# An antibody Fv against an ASCH domain-containing protein

The target was an ASCH domain-containing protein from Chloroflexota, and the sequence used may represent one domain of it. The site comprised a helix, neighbouring strands and the adjoining loops.

Target sequence: MNDPVAYLDAIKLRLIASPIIAEYRIVKERATRTDGYLRVRATLVNGDSLELVEAFERGRSEIVVLDYRHQWMDAVQSRLRRRWDGAPHHPELSGFPHHVHAENEEHVIAGHPMSILAILDELERLT

Starting Fv: VH: QVQLVQSGAEVKKPGASVKVSCKASGYTLTSYAMHWVRQAPGQGLEYMGWILPKTGMTNYAQKFQGRVTMTRDTSISTVYMEVRRLRSDDTAVYYCATKRGYGLVWGQGTLVTVSS VL: DIVMTQSPSSLSASVGDRVTITCRASQNVHIFLHWYQHEPGKAPKLLIYAARYLQGGVTSRFSGSGSGTDFTLTISTLQPEDFATYYCLQLWGSPWTFGGGTKVDIK

The predicted pose of the binder on its target:
């Protein structure tokens, strides 16, 4: 699949079906024939909050993730559990610009590109 | 099989409280939100809110804020929904429901009758 | 709250009829709309999820269409077991909200 509109719909269906999401709100969305964007805020069943942001575009045979920022905070939003992003602020890490901020905002480890679909799969394994 | 079994029908007077139980089996209670929905006689379905059994966190629809309390006892895989200061228009069948795939698995319903 | 306006509120029909029920949302709910069938004394039964997808085990006589604010449930050839009340549910916004229901009665 490489249609941004269909891809955006696939993400929405995944949100509806996810066992770990108690509720969500789509803050911003856009999809055209060539590209798309989604920002979602969610409450997880353990009470934590999750913000999901992905920009994507049509590739030859699949969707290409252009940029992302996903953030998982504890139940009172007082402590970062993880952040995944592709922003170029840690060039020293393996997998730059993709990296993961673990536990609190001061700990940064190397990451890999993460779609919203991949984040939901990952969180369902961790929790 | 995921199942939700609710407590039996109740008859209450105006001003009283009612507490309906919902016992879950076939899944881990703390891994899912539990939703509550009611239907008054001759009326449509009405969403009341949810509880997260792991933490006890709740979210109530505006209409029910202040009169409804949802709680849980995870040791017996049970959630509770209590309506206080009952009025005749609280007469309804009350359902618990939990997410399964795209839909919900529902309890059998609990009729609460409020009569003066 | 997102208001779901469902019409008609009731209808009378015969076995074999084509039945069409509509829901209109007060704001864009995209594809986040489910259709339920409900008989008194039983739990609601999911028919259509995300506006147009048939739930497993549900007869293909049921179909759904629409997105955004306007949605339609169609029963192509009404059967005796289809006399029930039908509800749309939006799950885009919190709180979730149901339409007022459409009671389908035997003519």
């Amino acid at each position: 699949m490489n249609d941004p509109v269909a891809y955006l719909d696939a993400i929405k269906l995944r949100l509806i079906a996810s066992p770990i999401i108690a509720e969500y709100r789509i803050v911003k969305e856009r999809a055209t024939r060539t590209d798309g964007y989604l920002r979602v805020r969610a409450t997880l069943v353990n009470g934590d909050s999750l913000e999901l942001v992905e920009a994507f575009e049509r590739g030859r045979s699949e969707i290409v993730v252009l940029d992302y920022r996903h953030q998982w905070m504890d139940a009172v939003q007082s402590r970062l559990r993880r952040r995944w992003d592709g922003a170029p602020h840690h060039p020293e890490l393996s997998g730059f610009p993709h990296h993961v901020h673990a536990e609190n905002e001061e700990h940064v480890i190397a990451g890999h590109p993460m779609s919203i679909l991949a984040i939901l799969d990952e969180l369902e394994r961790l929790t | 099989q995921v199942q939700l079994v609710q407590s039996g029908a109740e008859v209450k007077k105006p001003g009283a409280s009612v507490k309906v139980s919902c016992k879950a089996s076939g899944y881990t209670l703390t891994s899912y939100a539990m939703h509550w929905v009611r239907q008054a006689p001759g009326q449509g379905l009405e969403y009341m809110g949810w509880i997260l059994p792991k933490t006890g966190m709740t979210n109530y629809a505006q209409k029910f804020q202040g009169r409804v309390t949802m709680t849980r006892d995870t040791s017996i895989s049970t959630v509770y929904m209590e309506v206080r200061r009952l009025r005749s228009d609280d007469t309804a069948v009350y359902y618990c429901a939990t997410k399964r795939g795209y839909g919900l698995v529902w309890g059998q319903g609990t009729l609460v009758t409020v009569s003066s | 709250d997102i208001v779901m306006t469902q019409s008609p509120s009731s209808l009378s029909a015969s076995v074999g009829d084509r039945v069409t029920i509509t829901c209109r949302a007060s704001q864009n709910v995209h594809i986040f709309l489910h259709w339920y069938q409900h008989e008194p004394g039983k739990a609601p039964k999911l028919l259509i999820y995300a506006a147009r997808y048939l739930q497993g085990g549900v007869t293909s006589r049921f179909s759904g269409s629409g997105s955004g604010t306007d949605f339609t449930l169609t029963i192509s050839t009404l059967q005796p077991e289809d006399f029930a009340t039908y509800y749309c549910l939006q799950l885009w916004g919190s709180p979730w909200t149901f339409g007022g229901g459409t009671k389908v009665d035997i003519k």

All structures were modelled, and every effect came from comparing predicted interfaces rather than from measurement. Binder residues carry the prefix VH or VL, target residues have none, and numbering is sequential along each chain. Each round applied its swaps to the template, the best design so far, and was judged against it.

## The helix face and the strand at E23 and Y24

Round 1 combined VH S31G and VH Y102N. The serine had only grazed P19 and V45, whereas the CDR-H3 tyrosine had rested against L13, I16 and A17. The variant ranked worse and was dropped. It could not be placed reliably on the target. Losing aromatic cover over the nonpolar helix face was a plausible cause, although neither swap was tested alone.

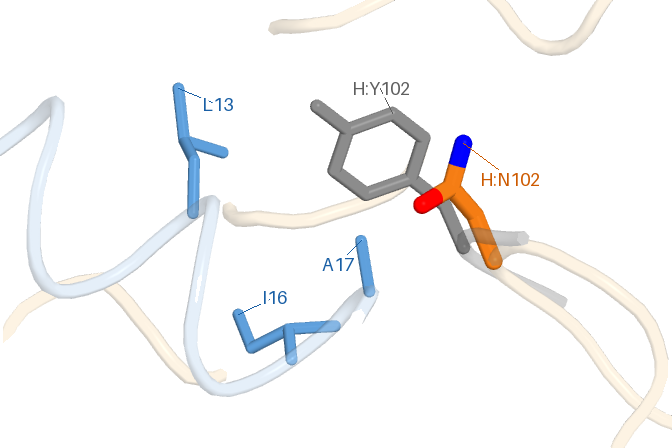
VH Y102N beside L13, I16 and A17, with the old side chain gray, the new one orange and target residues blue. Each close-up shows one of several predicted models, with close polar atoms joined by dashes; only those that persist from model to model count as bonds in the text.

Round 2 paired VH M57Q with VL L91T. The methionine had lain against G47, while the leucine had touched I16 and hydrogen-bonded to Y24 through its backbone. The pair was predicted to improve binding and entered the template. The glutamine hardly reached G47, but the threonine kept the backbone bond and added another hydrogen bond to Y24, which may have explained the gain.

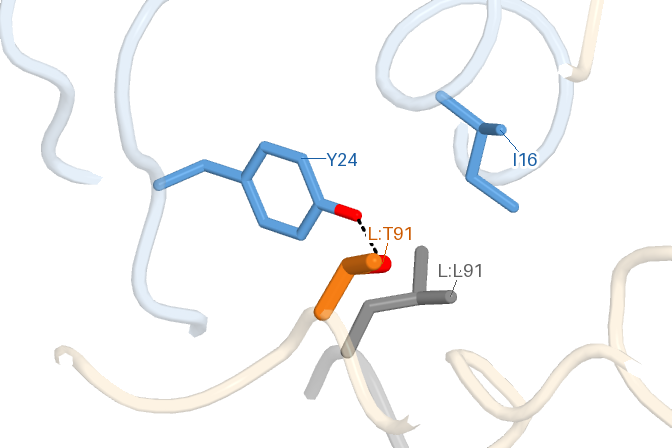
VL L91T with I16 and Y24.

Round 3 introduced VH N59G and VL S94G, replacing two residues that had hydrogen-bonded to E23. The variant was predicted to bind far more weakly, and no dependable pose emerged. Besides removing partners for the carboxylate, two glycines may have loosened the binder's backbone.

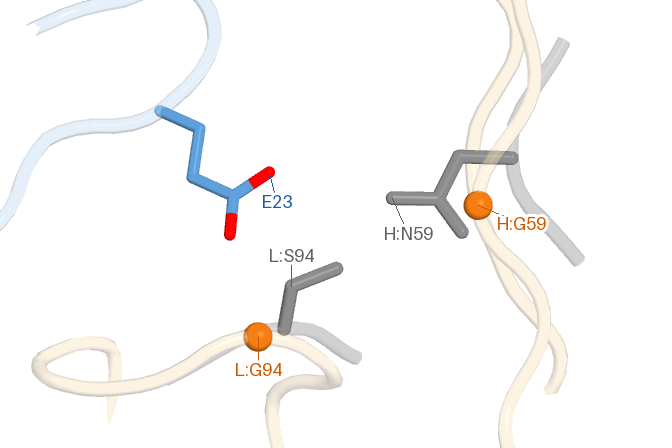
VL S94G and VH N59G around E23.

Round 4 made the swaps VH W50H and VL T91F. The tryptophan had leaned on E23, and the threonine had bonded to Y24. This design ranked far worse. The histidine still touched E23 and hydrogen-bonded to it, while the phenylalanine met I16 but lacked the bonds to Y24. VL H34 also lost I16, and VL S94 its bond to E23. A bulky ring may have disturbed a snug polar site, though the smaller VH residue could have shared the blame.

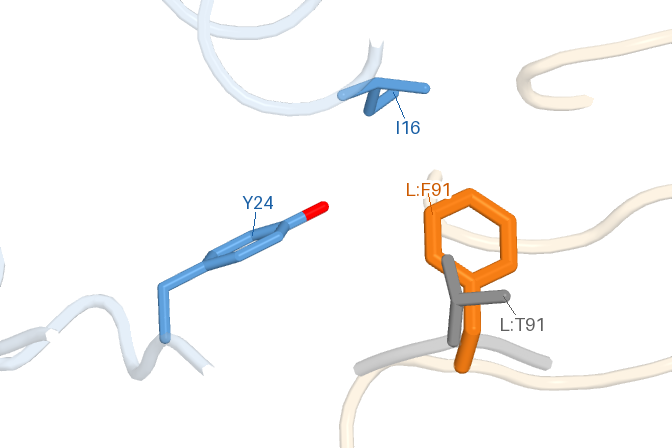
VL T91F with I16 and Y24.

## The P19 and V45 loops and their surroundings

Round 5 changed CDR-H1 with VH S31R and VH Y32L. The serine had skimmed P19 and V45, and the tyrosine had sat against P19. Together the swaps were predicted to strengthen binding, and both were carried forward. The leucine kept the P19 contact, while the arginine brushed P19, V45 and T127. Such similar contacts did not explain the improvement.

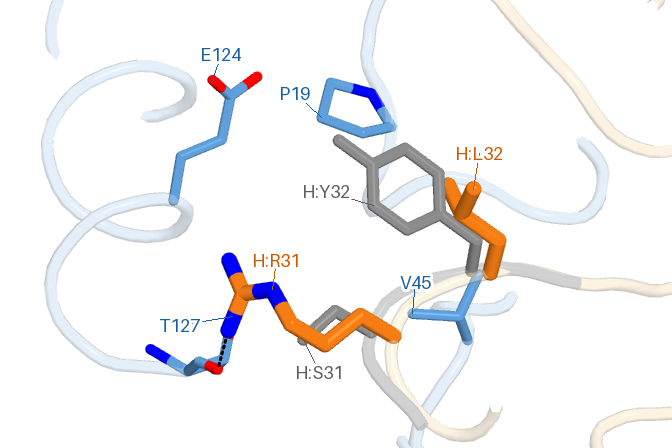
VH Y32L and VH S31R near P19, V45, E124 and T127.

Round 6 tried VH N59Q with VH Y102P. The asparagine had bonded to E23, and the tyrosine had covered L13, I16 and A17. The pair was predicted to impair binding severely. The glutamine made only glancing contact with E23, as did the proline with I16 and A17. As in round 1, uncovering the helix probably mattered, and proline may also have bent the loop.

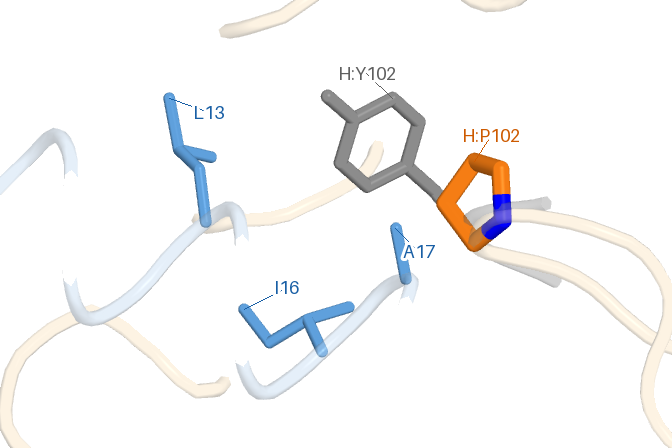
VH Y102P with L13, I16 and A17.

Round 7 combined VH L32F and VH K54S, whose old side chains had contacted P19 and N46, respectively. The variant ranked worse. The phenylalanine stayed on P19, and the serine exchanged the N46 contact for a hydrogen bond to the V45 backbone. This round alone could not separate their effects.

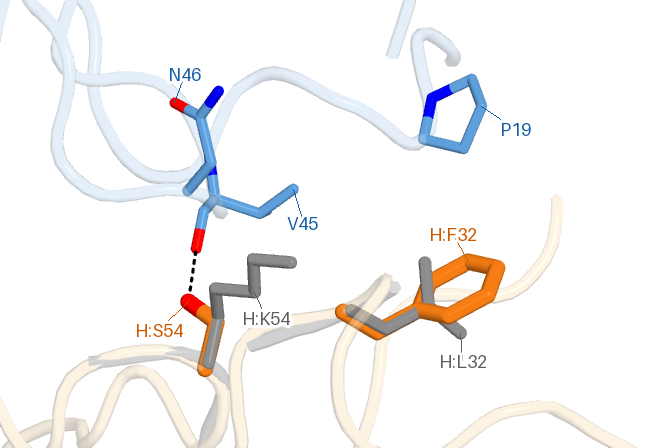
VH K54S and VH L32F with P19, V45 and N46.

Round 8 applied VH L32F by itself, again replacing the leucine beside P19. It was predicted to weaken binding, so the leucine stayed. The ring still touched P19, suggesting that shape mattered more than contact alone. A preference for a smaller aliphatic side chain also fitted the replacement of tyrosine in round 5.

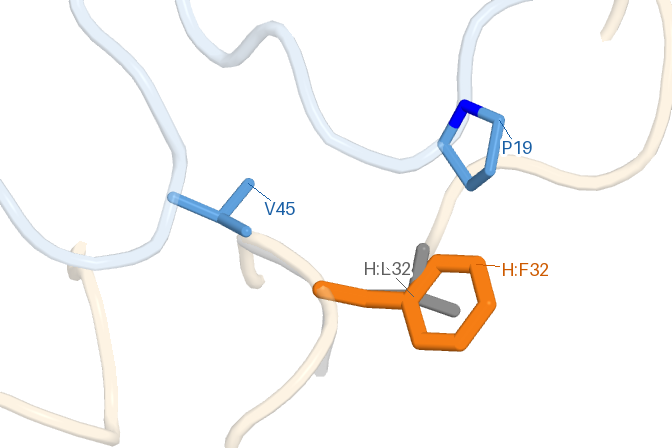
VH L32F with P19 and V45.

Round 9 tested VH L52F, at a CDR-H2 leucine that had nestled against V45. The design ranked far worse. Its placement was uncertain, so new contacts could not be assigned, but a rigid ring may have been too large for the space beside this loop.

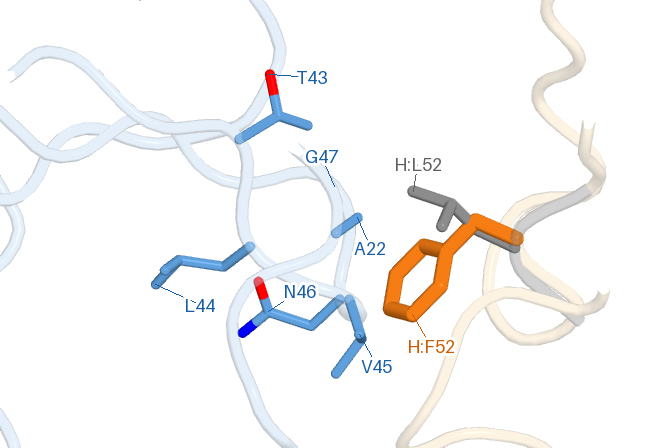
VH L52F, laid onto the earlier design's pose, with A22 and T43 through G47.

Round 10 joined VH L52F to VL Y53V. The leucine had touched V45, and the tyrosine L13. This variant was also predicted to bind far more weakly, and again lacked a trustworthy pose. Because VH L52F had been so damaging alone, little could be inferred about the valine.

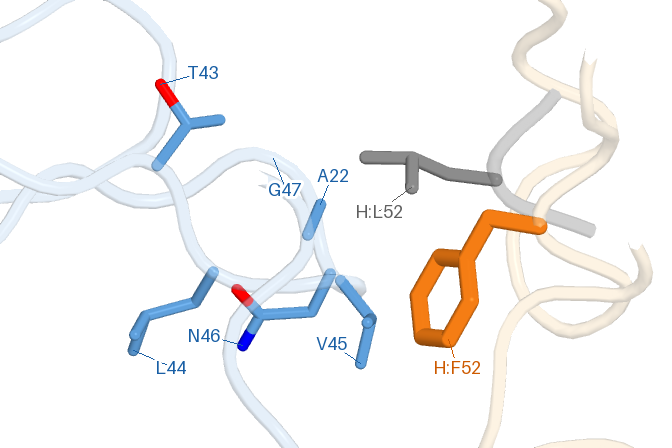
VH L52F near A22, V45, N46 and G47.

## The strand from E23 to E29

Round 11 made the single swap VL W92N in CDR-L3, where the tryptophan had lain against R25. It was predicted to bind far more tightly and became the template. The asparagine kept the R25 contact and hydrogen-bonded to the I26 backbone. Nearby, VL G93 gained a backbone-to-backbone bond with Y24, and VL H30 reached I26.

The small amide probably let the loop settle along the strand and satisfy its backbone polar groups. VH N59 and VL S94 both lost their bonds to E23, so those bonds appeared dispensable in this arrangement.

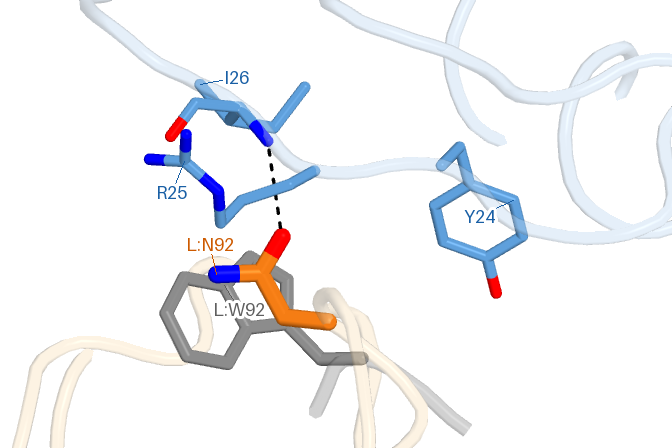
VL W92N with Y24, R25 and I26.

Round 12 introduced VH K54F and VL H30W. The lysine had touched N46, while the histidine had contacted I26 and E29 and hydrogen-bonded to the latter. The design ranked about the same and was not adopted. The phenylalanine retained N46, and the tryptophan added K12 but gave up the E29 bond. Extra packing may have offset the lost polar interaction.

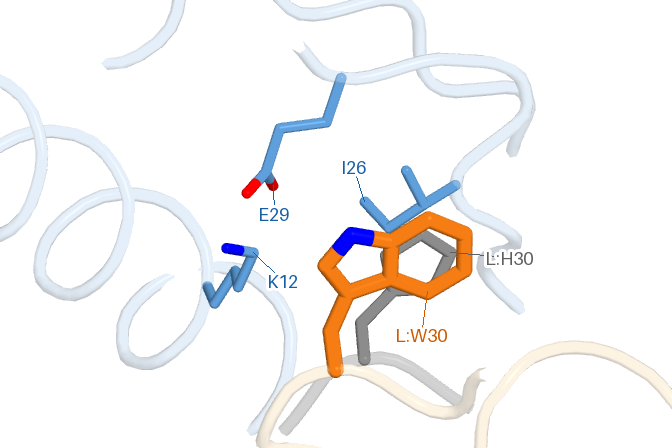
VL H30W with K12, I26 and E29.

Round 13 paired VH N59Y with VH G101R. The asparagine had by then only grazed E23, and the glycine I16 and A17. Predicted binding was essentially unchanged, and the template stood. The tyrosine found no steady partner, and the arginine remained peripheral. VL S94 regained a bond to E23 as VH W50 lost one, perhaps an even trade.

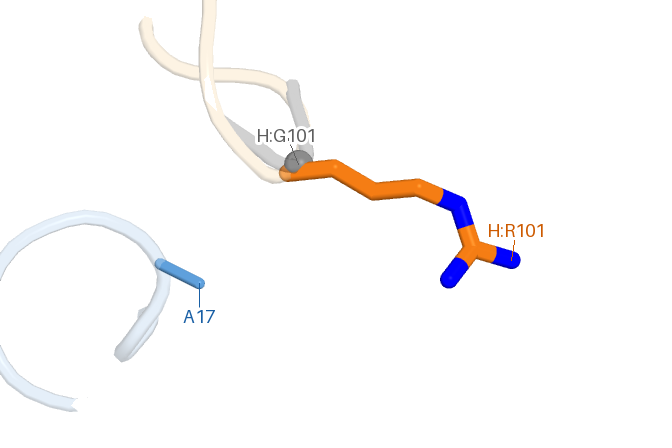
VH G101R beside A17.

## The helix and its flanks

Round 14 combined VL F32G with the framework swap VL Y49E. The phenylalanine had spanned K12, I16, Y24 and I26, and the tyrosine had touched L13. The pair was predicted to weaken binding greatly. The glycine scarcely reached I16 and Y24, and the glutamate lay against nonpolar I16. VH Y102 lost L13, VH K99 its bond to I21, and VL T91 a bond to Y24, although bonds from VH N59 and VL S94 to E23 returned. Removing both rings probably unsettled the hydrophobic centre of the interface.

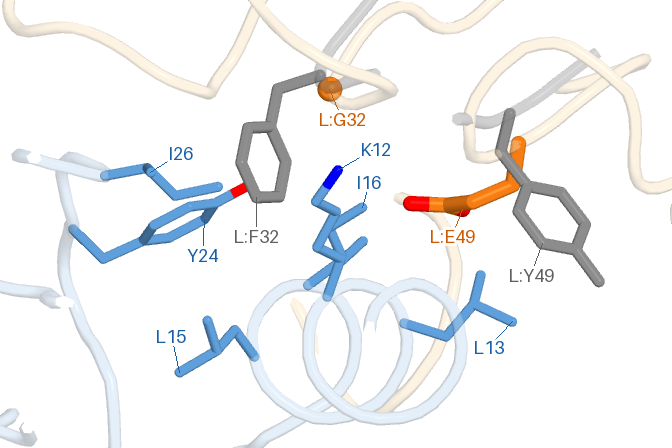
VL F32G and VL Y49E with K12, L13, L15, I16, Y24 and I26.

Round 15 tried VH K99Y and VL A50V. The lysine had hydrogen-bonded to the backbone of I16, S18 and I21, and the alanine had lightly touched L13 and I16. The variant ranked far worse. Both new side chains met I16, the valine also met L13, and VH A33 gained A22, but VL F32 and VL H34 lost I16. Tyrosine probably could not replace an ammonium group serving several carbonyls at the helix end, and the valine may have crowded its neighbours.

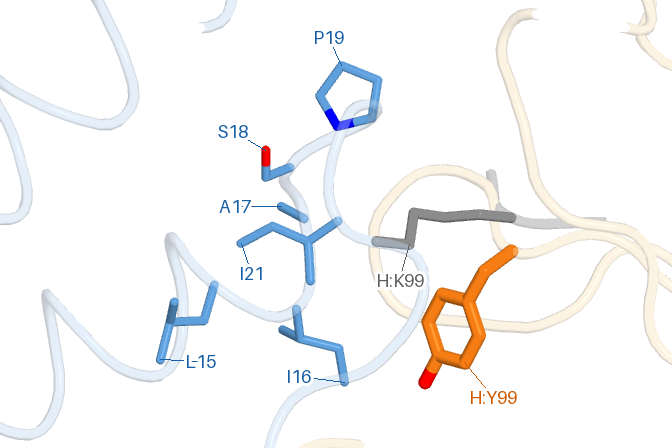
VH K99Y with L15 through P19 and I21.

Round 16 made the swaps VH A33V and VL Y53F. The alanine had skimmed A22 and V45, while the tyrosine had touched L13 and bonded to D9. The design ranked about level with the template, which was kept. The valine made firmer contact with A22, and the phenylalanine held L13 without the D9 bond. The effects may have been small or may have cancelled.

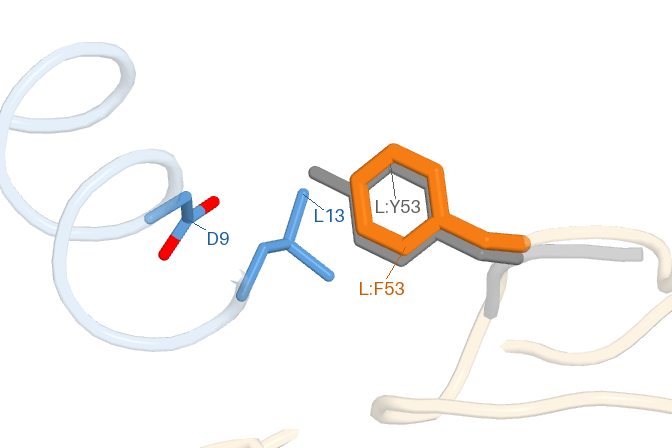
VL Y53F with D9 and L13.

## The whole interface

The best design arose in round 11 and ranked far better than the start, with a confidently predicted interface. It carried VH S31R, VH Y32L, VH M57Q, VL L91T and VL W92N.

Final Fv: VH: QVQLVQSGAEVKKPGASVKVSCKASGYTLTRLAMHWVRQAPGQGLEYMGWILPKTGQTNYAQKFQGRVTMTRDTSISTVYMEVRRLRSDDTAVYYCATKRGYGLVWGQGTLVTVSS VL: DIVMTQSPSSLSASVGDRVTITCRASQNVHIFLHWYQHEPGKAPKLLIYAARYLQGGVTSRFSGSGSGTDFTLTISTLQPEDFATYYCLQTNGSPWTFGGGTKVDIK

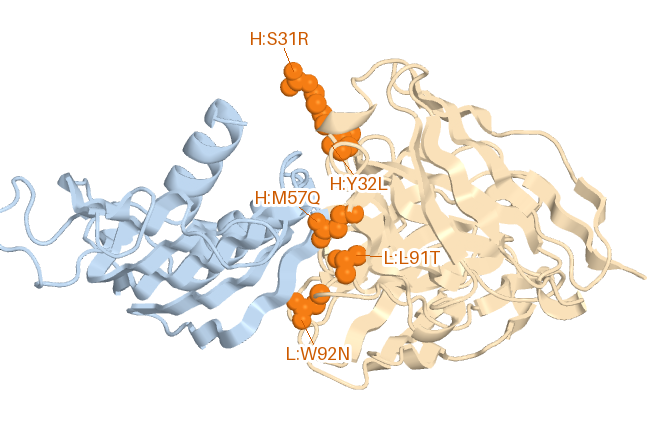
The final complex, with the target pale blue, the binder pale orange and side chains that differ from the start as orange spheres.

Against this target, the predictions favored aromatic cover over the helix, from VH Y102, VL F32 and VL Y49, with VH K99 bonding to the backbone at its end, although each was changed only in paired swaps. Along the strand they favored small polar side chains: VL T91 at Y24 and, most clearly, VL N92 at the I26 backbone. Against P19 and V45 they preferred the leucines VH L32 and VH L52 to phenylalanine.

They disfavored designs that stripped rings from the helix face, replaced VH K99, put paired glycines beside E23, or combined a smaller residue at VH 50 with a ring at VL 91. The larger side chains tried at VH 33, VH 54, VH 59, VH 101 and VL 30 brought no predicted gain.